# Mutating a nanobody against a Bipolaris Zn(2)-C6 domain protein

The target was a Zn(2)-C6 fungal-type domain-containing protein from Bipolaris, and the sequence used may cover just one domain of it.

Target sequence: MPLRCPAGALPEAYRLICLRSLRCFARGLFRVDYSFGSEGSKKCNYCTQQKEKCSPVPEYVKEEFAAFVAAMDLLAAADASDEPEEHRPLARRMVEDAALVLVRRVQVTRSQEKELSVVGLLAASHQVLVEIRDGLRRLEGRVAAMESVVLASGKGPVPRPGGAAEEEEEEESMVSWSESDRRSLGPGSAEGSESEV

The binder was a 118-residue nanobody (VHH), numbered sequentially along its chain rather than by an antibody scheme.

Starting design: QVQLVESGGGLVQPGGSLRLSCVDSRSTFNPLSRNWYRQAPGKERELVAALGWGGGTKYADSVKGRFTISRDNAKNTVYLQMRDLKPEDTAVYYCNLDFGGDDSKSPWGQGTQVTVSS

A model of the two together, with the target as the first chain:
Amino acid sequence: MPLRCPAGALPEAYRLICLRSLRCFARGLFRVDYSFGSEGSKKCNYCTQQKEKCSPVPEYVKEEFAAFVAAMDLLAAADASDEPEEHRPLARRMVEDAALVLVRRVQVTRSQEKELSVVGLLAASHQVLVEIRDGLRRLEGRVAAMESVVLASGKGPVPRPGGAAEEEEEEESMVSWSESDRRSLGPGSAEGSESEV
Amino acid sequence: QVQLVESGGGLVQPGGSLRLSCVDSRSTFNPLSRNWYRQAPGKERELVAALGWGGGTKYADSVKGRFTISRDNAKNTVYLQMRDLKPEDTAVYYCNLDFGGDDSKSPWGQGTQVTVSS
């Protein structure tokens, strides 16, 4: 079965060249074996040799990829010209620069997505803690109501709530929040290692 | 080591058609371009058609509109479809690959003979 272009990958680049191979071109390593050897393989030959993940070119760098393709065509034209040694160095530089722009754009975008993901997780964690706090306050109110029923069955009239006793309960419920926040931020260090760009 | 095998040549009458094939048996690199050259007796080898990495094509003026270069990505094969053949197209046809860099072109193979005569 032929492989389908995954969501978020650029169809024009899919199984033509991967991000790792583009990084090689950005470094001037033009003899990289970036080909995809079999129809069933998700990994190019270079990534297979390096035993590394083979990441497709993302859709959002379509214009940068078009510039890389144009630079590769100019390099081929320079090699086919009457004076290849005169034209090739500039054309190779253009390929290197186009690859570098593409790779840098991917690196920046993935770093921004990772930062937004961390912020999103912190916001969701905060919301859960708020819901837990509110639930505990409702439970405290039910317990206090049950205490009032028990005390009222002891036969005294309950004083009207112009007294100070209700203010003491509010202060106790606020103490615990600030000390727990500092421990819940620890587990984020593992998510940074799966990016290959 | 790149090893190229050209095929599809033969004898054909003027106005006829042939399709040449070039297979890279080693398939270790994607080249920057794939090219067809020809050499007639007593003449220098000349570029006939080139297919760039991005799919752009270039043709010699003498073959524009009659010849079409293409490739089959799955088979690592380059084709030269020749139509409306003329006696002056008689030559040995060679393909080569261009990888970029100082030693950029594949070695020449034996080629395939195309003869156009009545």

The site on the target combined loop residues (L16, I17 and F30 through S38) with helical ones (F25, a series from F65 to D79, R88 and R92). All structures and binding effects described here were computed, and none was measured in a laboratory. Each step was made on the running best and compared with it. That was initially the starting design, which had no reliable docked position.

## Step 1: S104K

Replacing serine with lysine in CDR3 was predicted to leave binding about the same. Neither version docked convincingly, so the added positive charge had no identifiable partner. The starting design stayed the running best.

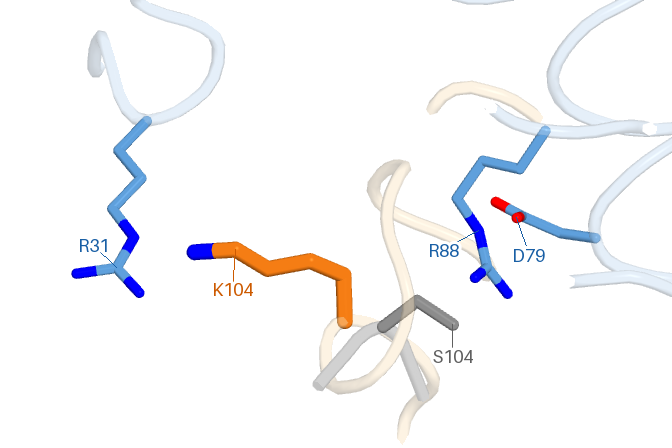
S104K near target R31, D79 and R88, with the old side chain in gray, the new one in orange and target residues in blue. These views use one predicted model apiece and draw its polar contacts as dashes; the description keeps to bonds found in a majority of the models.

## Step 2: G54I

This CDR2 mutation was expected to hurt and was dropped. Isoleucine added branched bulk where there had been no side chain, but the placement remained too uncertain to link that to a contact.

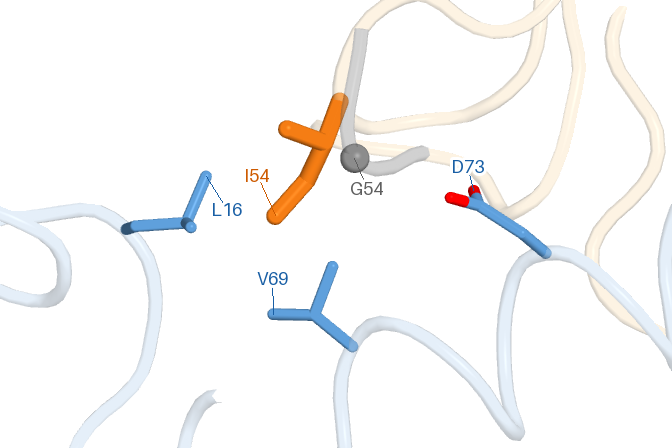
G54I with target L16, V69 and D73.

## Step 3: G54P

Proline at the same position was also predicted to weaken binding, and glycine stayed. There was again no dependable pose. Both replacements restricted the backbone, so CDR2 may have needed glycine's flexibility.

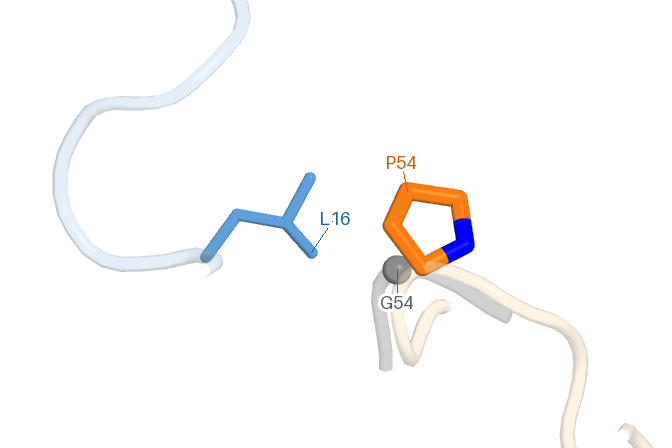
G54P with target L16, the old binder laid onto the new pose.

## Step 4: W53L

Exchanging the CDR2 tryptophan for leucine was expected to hurt. The smaller side chain was still hydrophobic but lacked a flat aromatic face. No trustworthy contacts were available to explain the result, and W53 was retained.

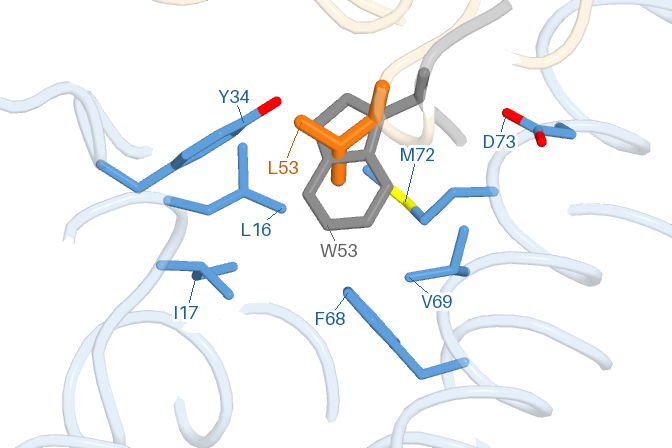
W53L with target L16, I17, Y34, F68, V69, M72 and D73.

## Step 5: L32E

Glutamate in place of this CDR1 leucine was predicted to weaken binding and was discarded. It put a charge on a nonpolar position, though with docking still unresolved, the cause was unclear.

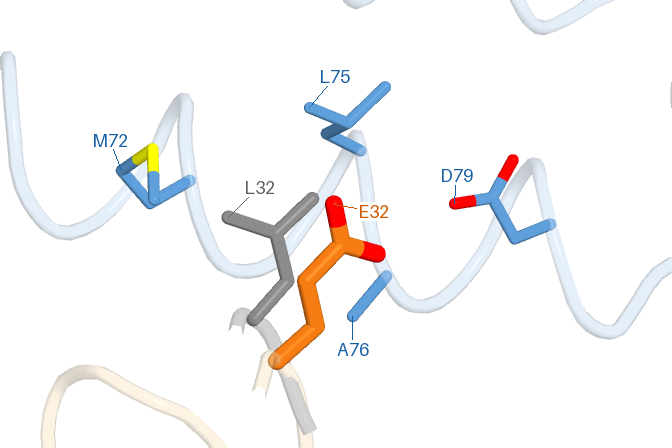
L32E with target M72, L75, A76 and D79.

## Step 6: F29Y, W53L, D102N and K105R

Together, these mutations across the three CDRs were expected to hurt. They added a hydroxyl, shrank a hydrophobic side chain, removed a negative charge and exchanged one basic residue for another, without yielding a credible pose. W53L had been unfavorable alone, but the others' effects could not be separated. None was kept.

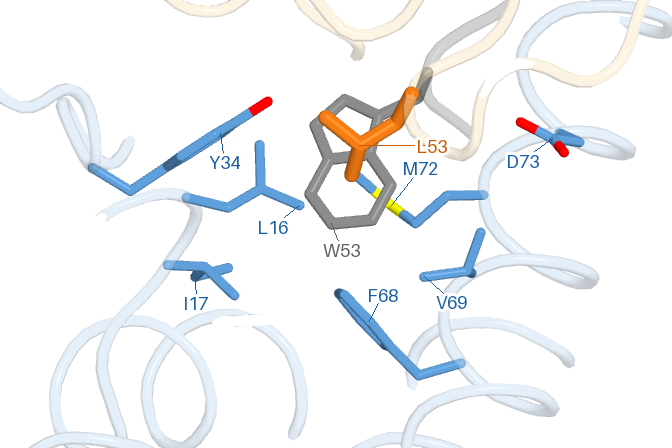
W53L, from the combined variant, with target L16, I17, Y34, F68, V69, M72 and D73.

## Step 7: W53F

Phenylalanine at CDR2 position 53 was predicted to strengthen binding, and this variant became the running best. The nanobody now had a well-defined position. F53 nestled against target L16, I17, Y34, F68, V69 and M72, while its backbone hydrogen-bonded to target D73.

This largely hydrophobic pocket joined the target's loops to a helix. Since both leucine and tryptophan had fared less well, a compact aromatic ring probably matched its shape best.

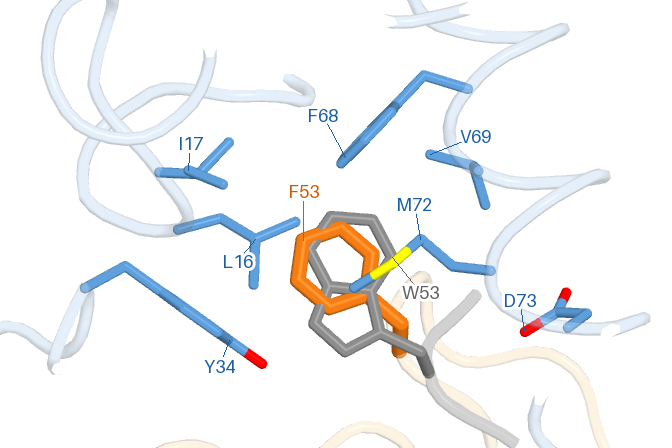
W53F with target L16, I17, Y34, F68, V69, M72 and D73.

## Step 8: N30S

Shortening this CDR1 asparagine to serine was expected to help greatly, and it was carried forward. N30 had rested against target Y34 and S35, with a backbone hydrogen bond to Y34. S30 still touched Y34 and hydrogen-bonded to target D33 and S35 and to the backbone of Y34 and S35. Its own main chain also paired with that of target V32.

The small hydroxyl side chain probably let CDR1 lie closer along the target loop. Elsewhere, binder D103 gained a salt bridge to target R31, and binder F29 lost contact with target D33.

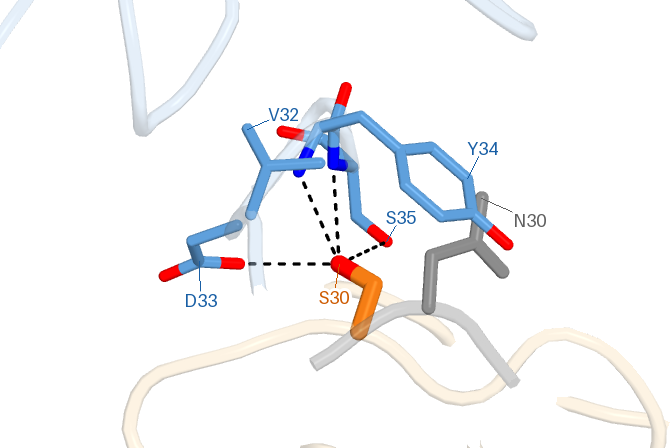
N30S with target V32, D33, Y34 and S35, the old binder laid onto the new pose.

## Step 9: G100A

Adding a methyl group in CDR3 was predicted to weaken binding. A100 reached target F30, but the backbone hydrogen bond from G100 to target R92 disappeared. Binder L32 also gained contact with target A76, while binder D98 lost its packing against target D79. In this setting the new packing may not have repaid the lost bond, and the running best was unchanged.

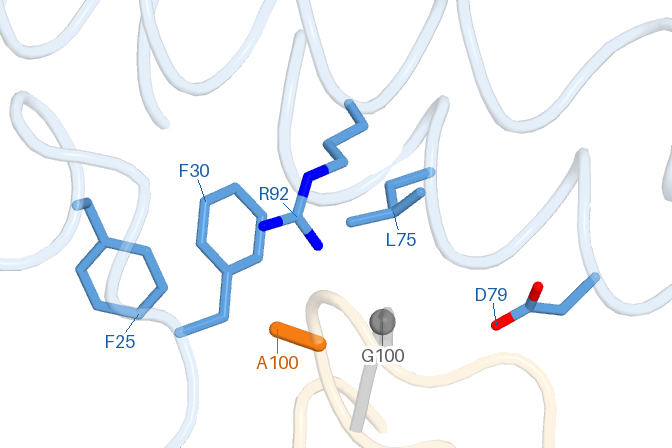
G100A with target F25, F30, L75, D79 and R92.

## Step 10: D98I

This CDR3 mutation was expected to make little difference and was not adopted. D98 had sat against target D79, placing like charges together, whereas I98 packed against target A76 and D79 without that repulsion. The contacts did not explain why this brought no gain.

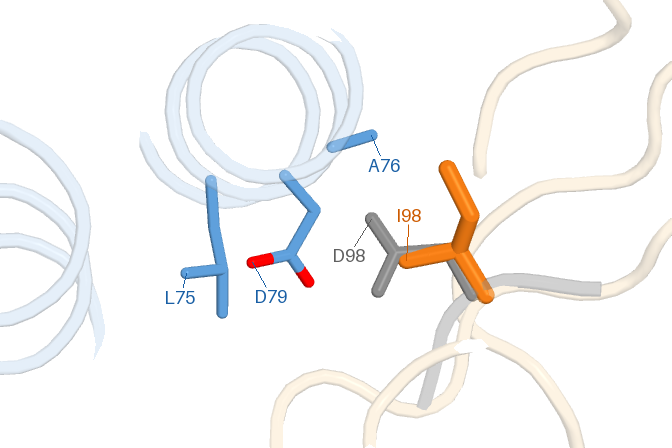
D98I with target L75, A76 and D79.

## Step 11: G52D

Aspartate at CDR2 position 52 was predicted to weaken binding sharply. Glycine had only grazed target D73, but D52 pressed against it. Repulsion between the carboxylates was the likely cost, and the mutation was dropped.

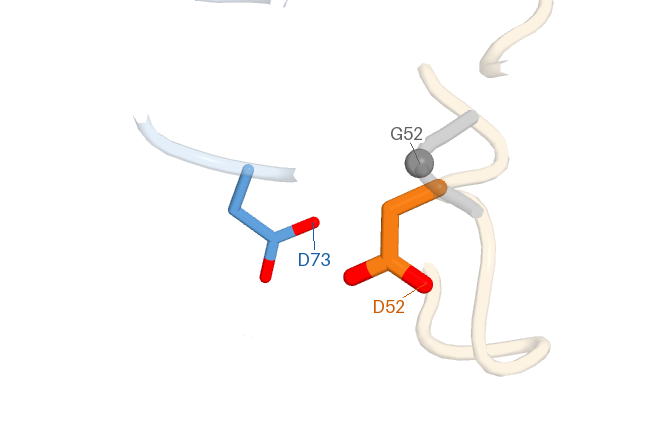
G52D with target D73.

## Step 12: F29G, P31A, F53H and D103T

This set was expected to hurt badly and was rejected. In the running best, F29 had packed against target R31 and V32, and the P31 backbone had hydrogen-bonded to target Y34. F53 had filled the hydrophobic pocket, and D103 had paired with target R31.

The variant no longer docked reliably. Losing a ring, a rigid proline and a charge while making the pocket residue more polar may have loosened all three CDRs, but no single mutation could be blamed.

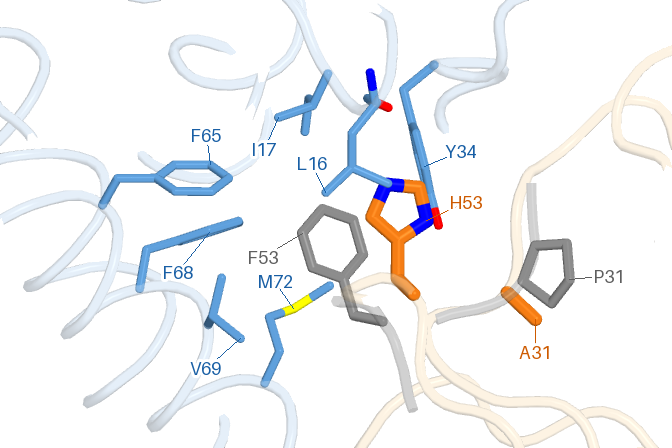
F53H and P31A with target L16, I17, Y34, F65, F68, V69 and M72, the variant laid onto the earlier design's pose.

## Step 13: F29M

Methionine at this CDR1 position was predicted to weaken binding, so F29 stayed. The ring had lain against target R31 and V32, while M29 kept only R31. A broad, rigid side chain seemed to cover this part of the loop better than a flexible one.

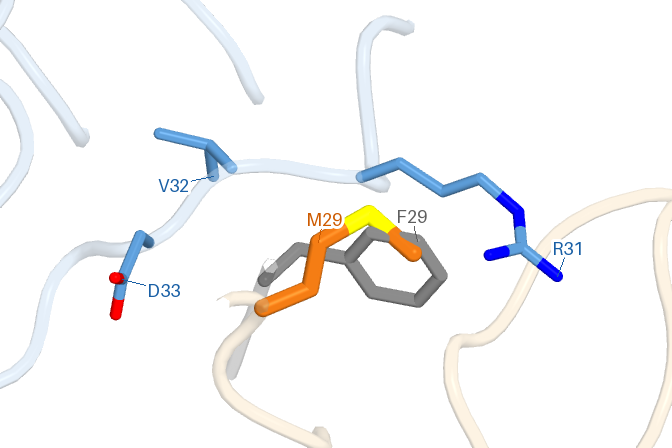
F29M with target R31, V32 and D33.

## Step 14: G52S

Serine in place of the CDR2 glycine was expected to hurt and was not kept. S52 formed a hydrogen bond to target D73, which glycine had hardly reached, so the contacts alone did not explain the loss. The bond may not have repaid the cost of stripping water from both polar groups.

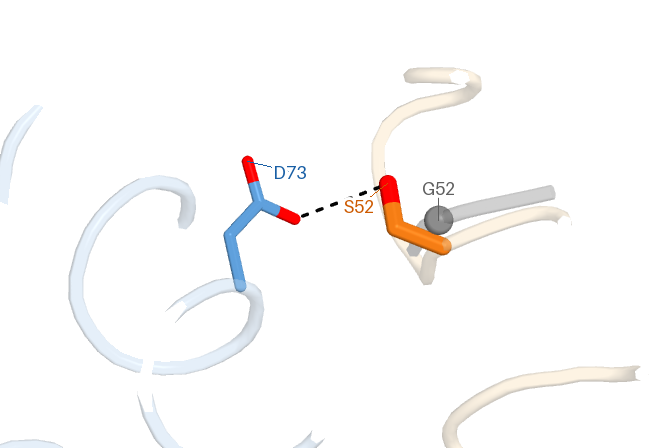
G52S with target D73.

## Step 15: L32Y

A large predicted weakening of binding followed this CDR1 mutation, and it was discarded. L32 had packed among target F25, F30, M72 and L75. Y32 kept M72 and L75, reached target A76 and hydrogen-bonded to target D79, but lost both phenylalanines. Its long, polar-tipped ring probably fitted this nonpolar patch poorly, and the earlier glutamate result was consistent with a preference for an aliphatic residue.

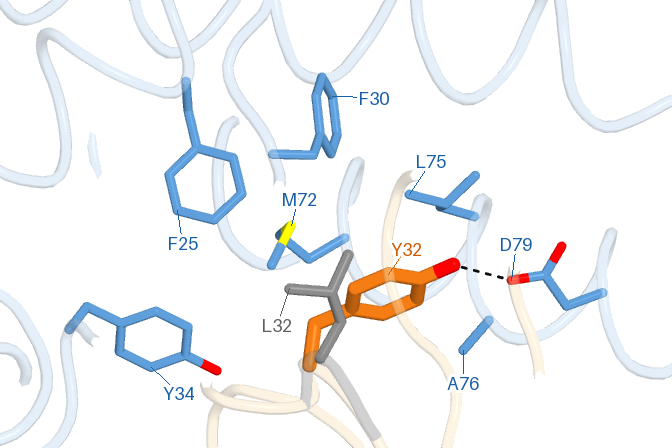
L32Y with target F25, F30, Y34, M72, L75, A76 and D79.

## Step 16: L32I, G52L, G100A and G101D

This combination was predicted to strengthen binding and became the running best. In CDR1, I32 packed against target M72, L75 and A76, giving up leucine's contacts with F25 and F30. In CDR2, L52 lay against target D73 without bringing a charge or hydroxyl to it.

In CDR3, A100 touched target F30, retained the backbone hydrogen bond to target R92 and added one to target R88. G101 had only skimmed those arginines, whereas D101 packed and formed a salt bridge with target R31, and its backbone bonded to R88. Binder F99 gained a backbone hydrogen bond to R88, and binder D102 gained a salt bridge to R88 and packing against R92. Binder D103 lost its bridge to R31, and binder D98 no longer packed against target D79.

A closer fit of the acidic CDR3 to the arginines may have driven the gain, but no mutation could be credited individually. G100A had been unfavorable alone, so its effect either depended on its neighbors or was outweighed by them.

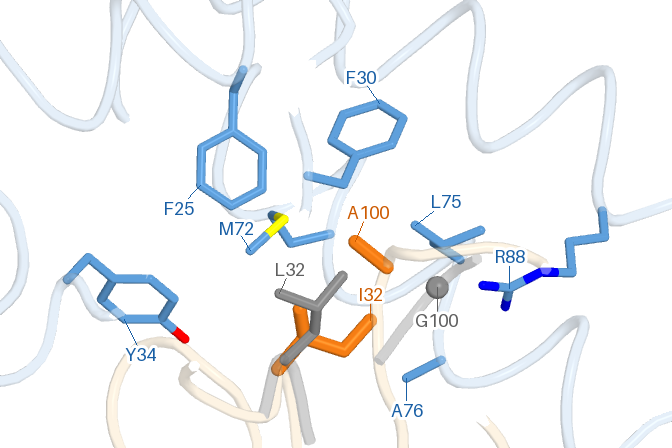
L32I and G100A with target F25, F30, Y34, M72, L75, A76 and R88.

## Step 17: T28I

Binding was predicted to stay much the same with this CDR1 mutation, and T28 was retained. Threonine had brushed target D33, and isoleucine only brushed target R31 and D33. The position seemed too peripheral for extra hydrophobic surface to matter.

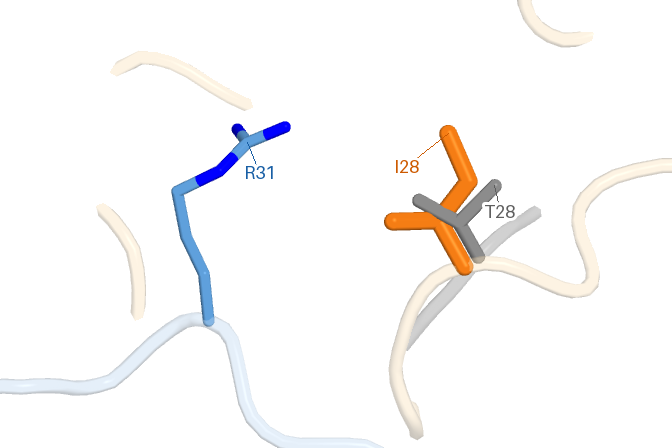
T28I with target R31.

## Step 18: S30I, F53W, D98I and D102S

These mutations together were expected to hurt and were not adopted. I30 lay against target Y34 and S35 but made none of serine's hydrogen bonds. S102 lost the aspartate's salt bridges to target R88 and R92. Backbone hydrogen bonds from binder P31 to target Y34, and from binder F99 and A100 to R88, also vanished.

W53 kept phenylalanine's pocket contacts, added target F65 and hydrogen-bonded to Y34. I98 replaced the repulsion near target D79 with packing against target A76, D79 and A80. The polar losses probably outweighed these additions, though the individual effects were not isolated.

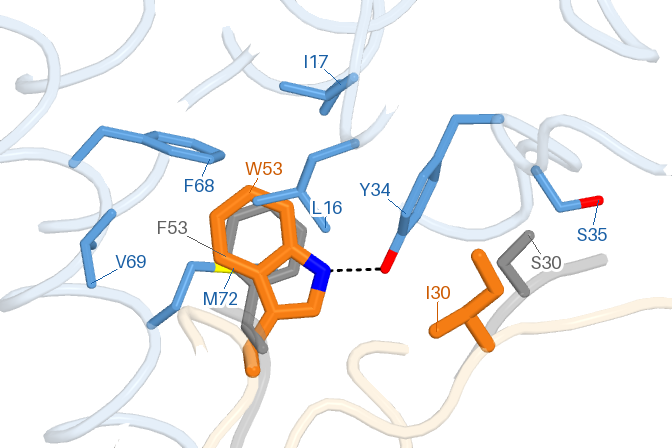
F53W and S30I with target L16, I17, Y34, S35, F68, V69 and M72.

## The final design and what the target favored

The best design overall came from step 16 and carried N30S, L32I, G52L, W53F, G100A and G101D. It was predicted to bind far more strongly than the start, through a confidently modelled interface.

Final design: QVQLVESGGGLVQPGGSLRLSCVDSRSTFSPISRNWYRQAPGKERELVAALLFGGGTKYADSVKGRFTISRDNAKNTVYLQMRDLKPEDTAVYYCNLDFADDDSKSPWGQGTQVTVSS

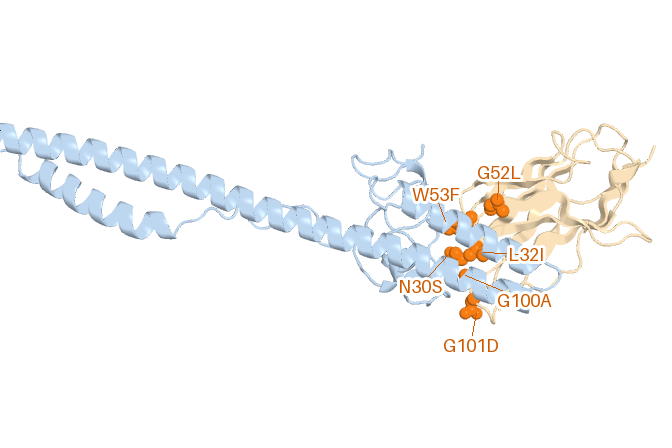
The whole final complex, with the target in pale blue, the binder in pale orange and side chains that differ from the start as orange spheres.

The predictions favored a compact aromatic ring at binder position 53, in the pocket formed by target L16, I17, Y34, F68, V69 and M72. In CDR1 they favored a small hydrogen-bonding serine at 30 along target V32 to S35, phenylalanine at 29 against target R31 and V32, and leucine or isoleucine at 32 against target M72 and L75.

In CDR3, the favored design set acidic D101 and D102 against target R31, R88 and R92, supported by backbone hydrogen bonds from positions 99 to 101. D101, A100, I32 and L52 were supported only as a group.

The predictions argued against aspartate or serine at binder position 52 beside target D73, glutamate or tyrosine at 32, and methionine at 29. Before docking was resolved, they also disfavored leucine at 53 and isoleucine or proline at 54. A new hydrogen bond or extra packing was not enough in itself, and the best-scoring interface kept the pocket filled, the target loop hydrogen-bonded and the arginines paired.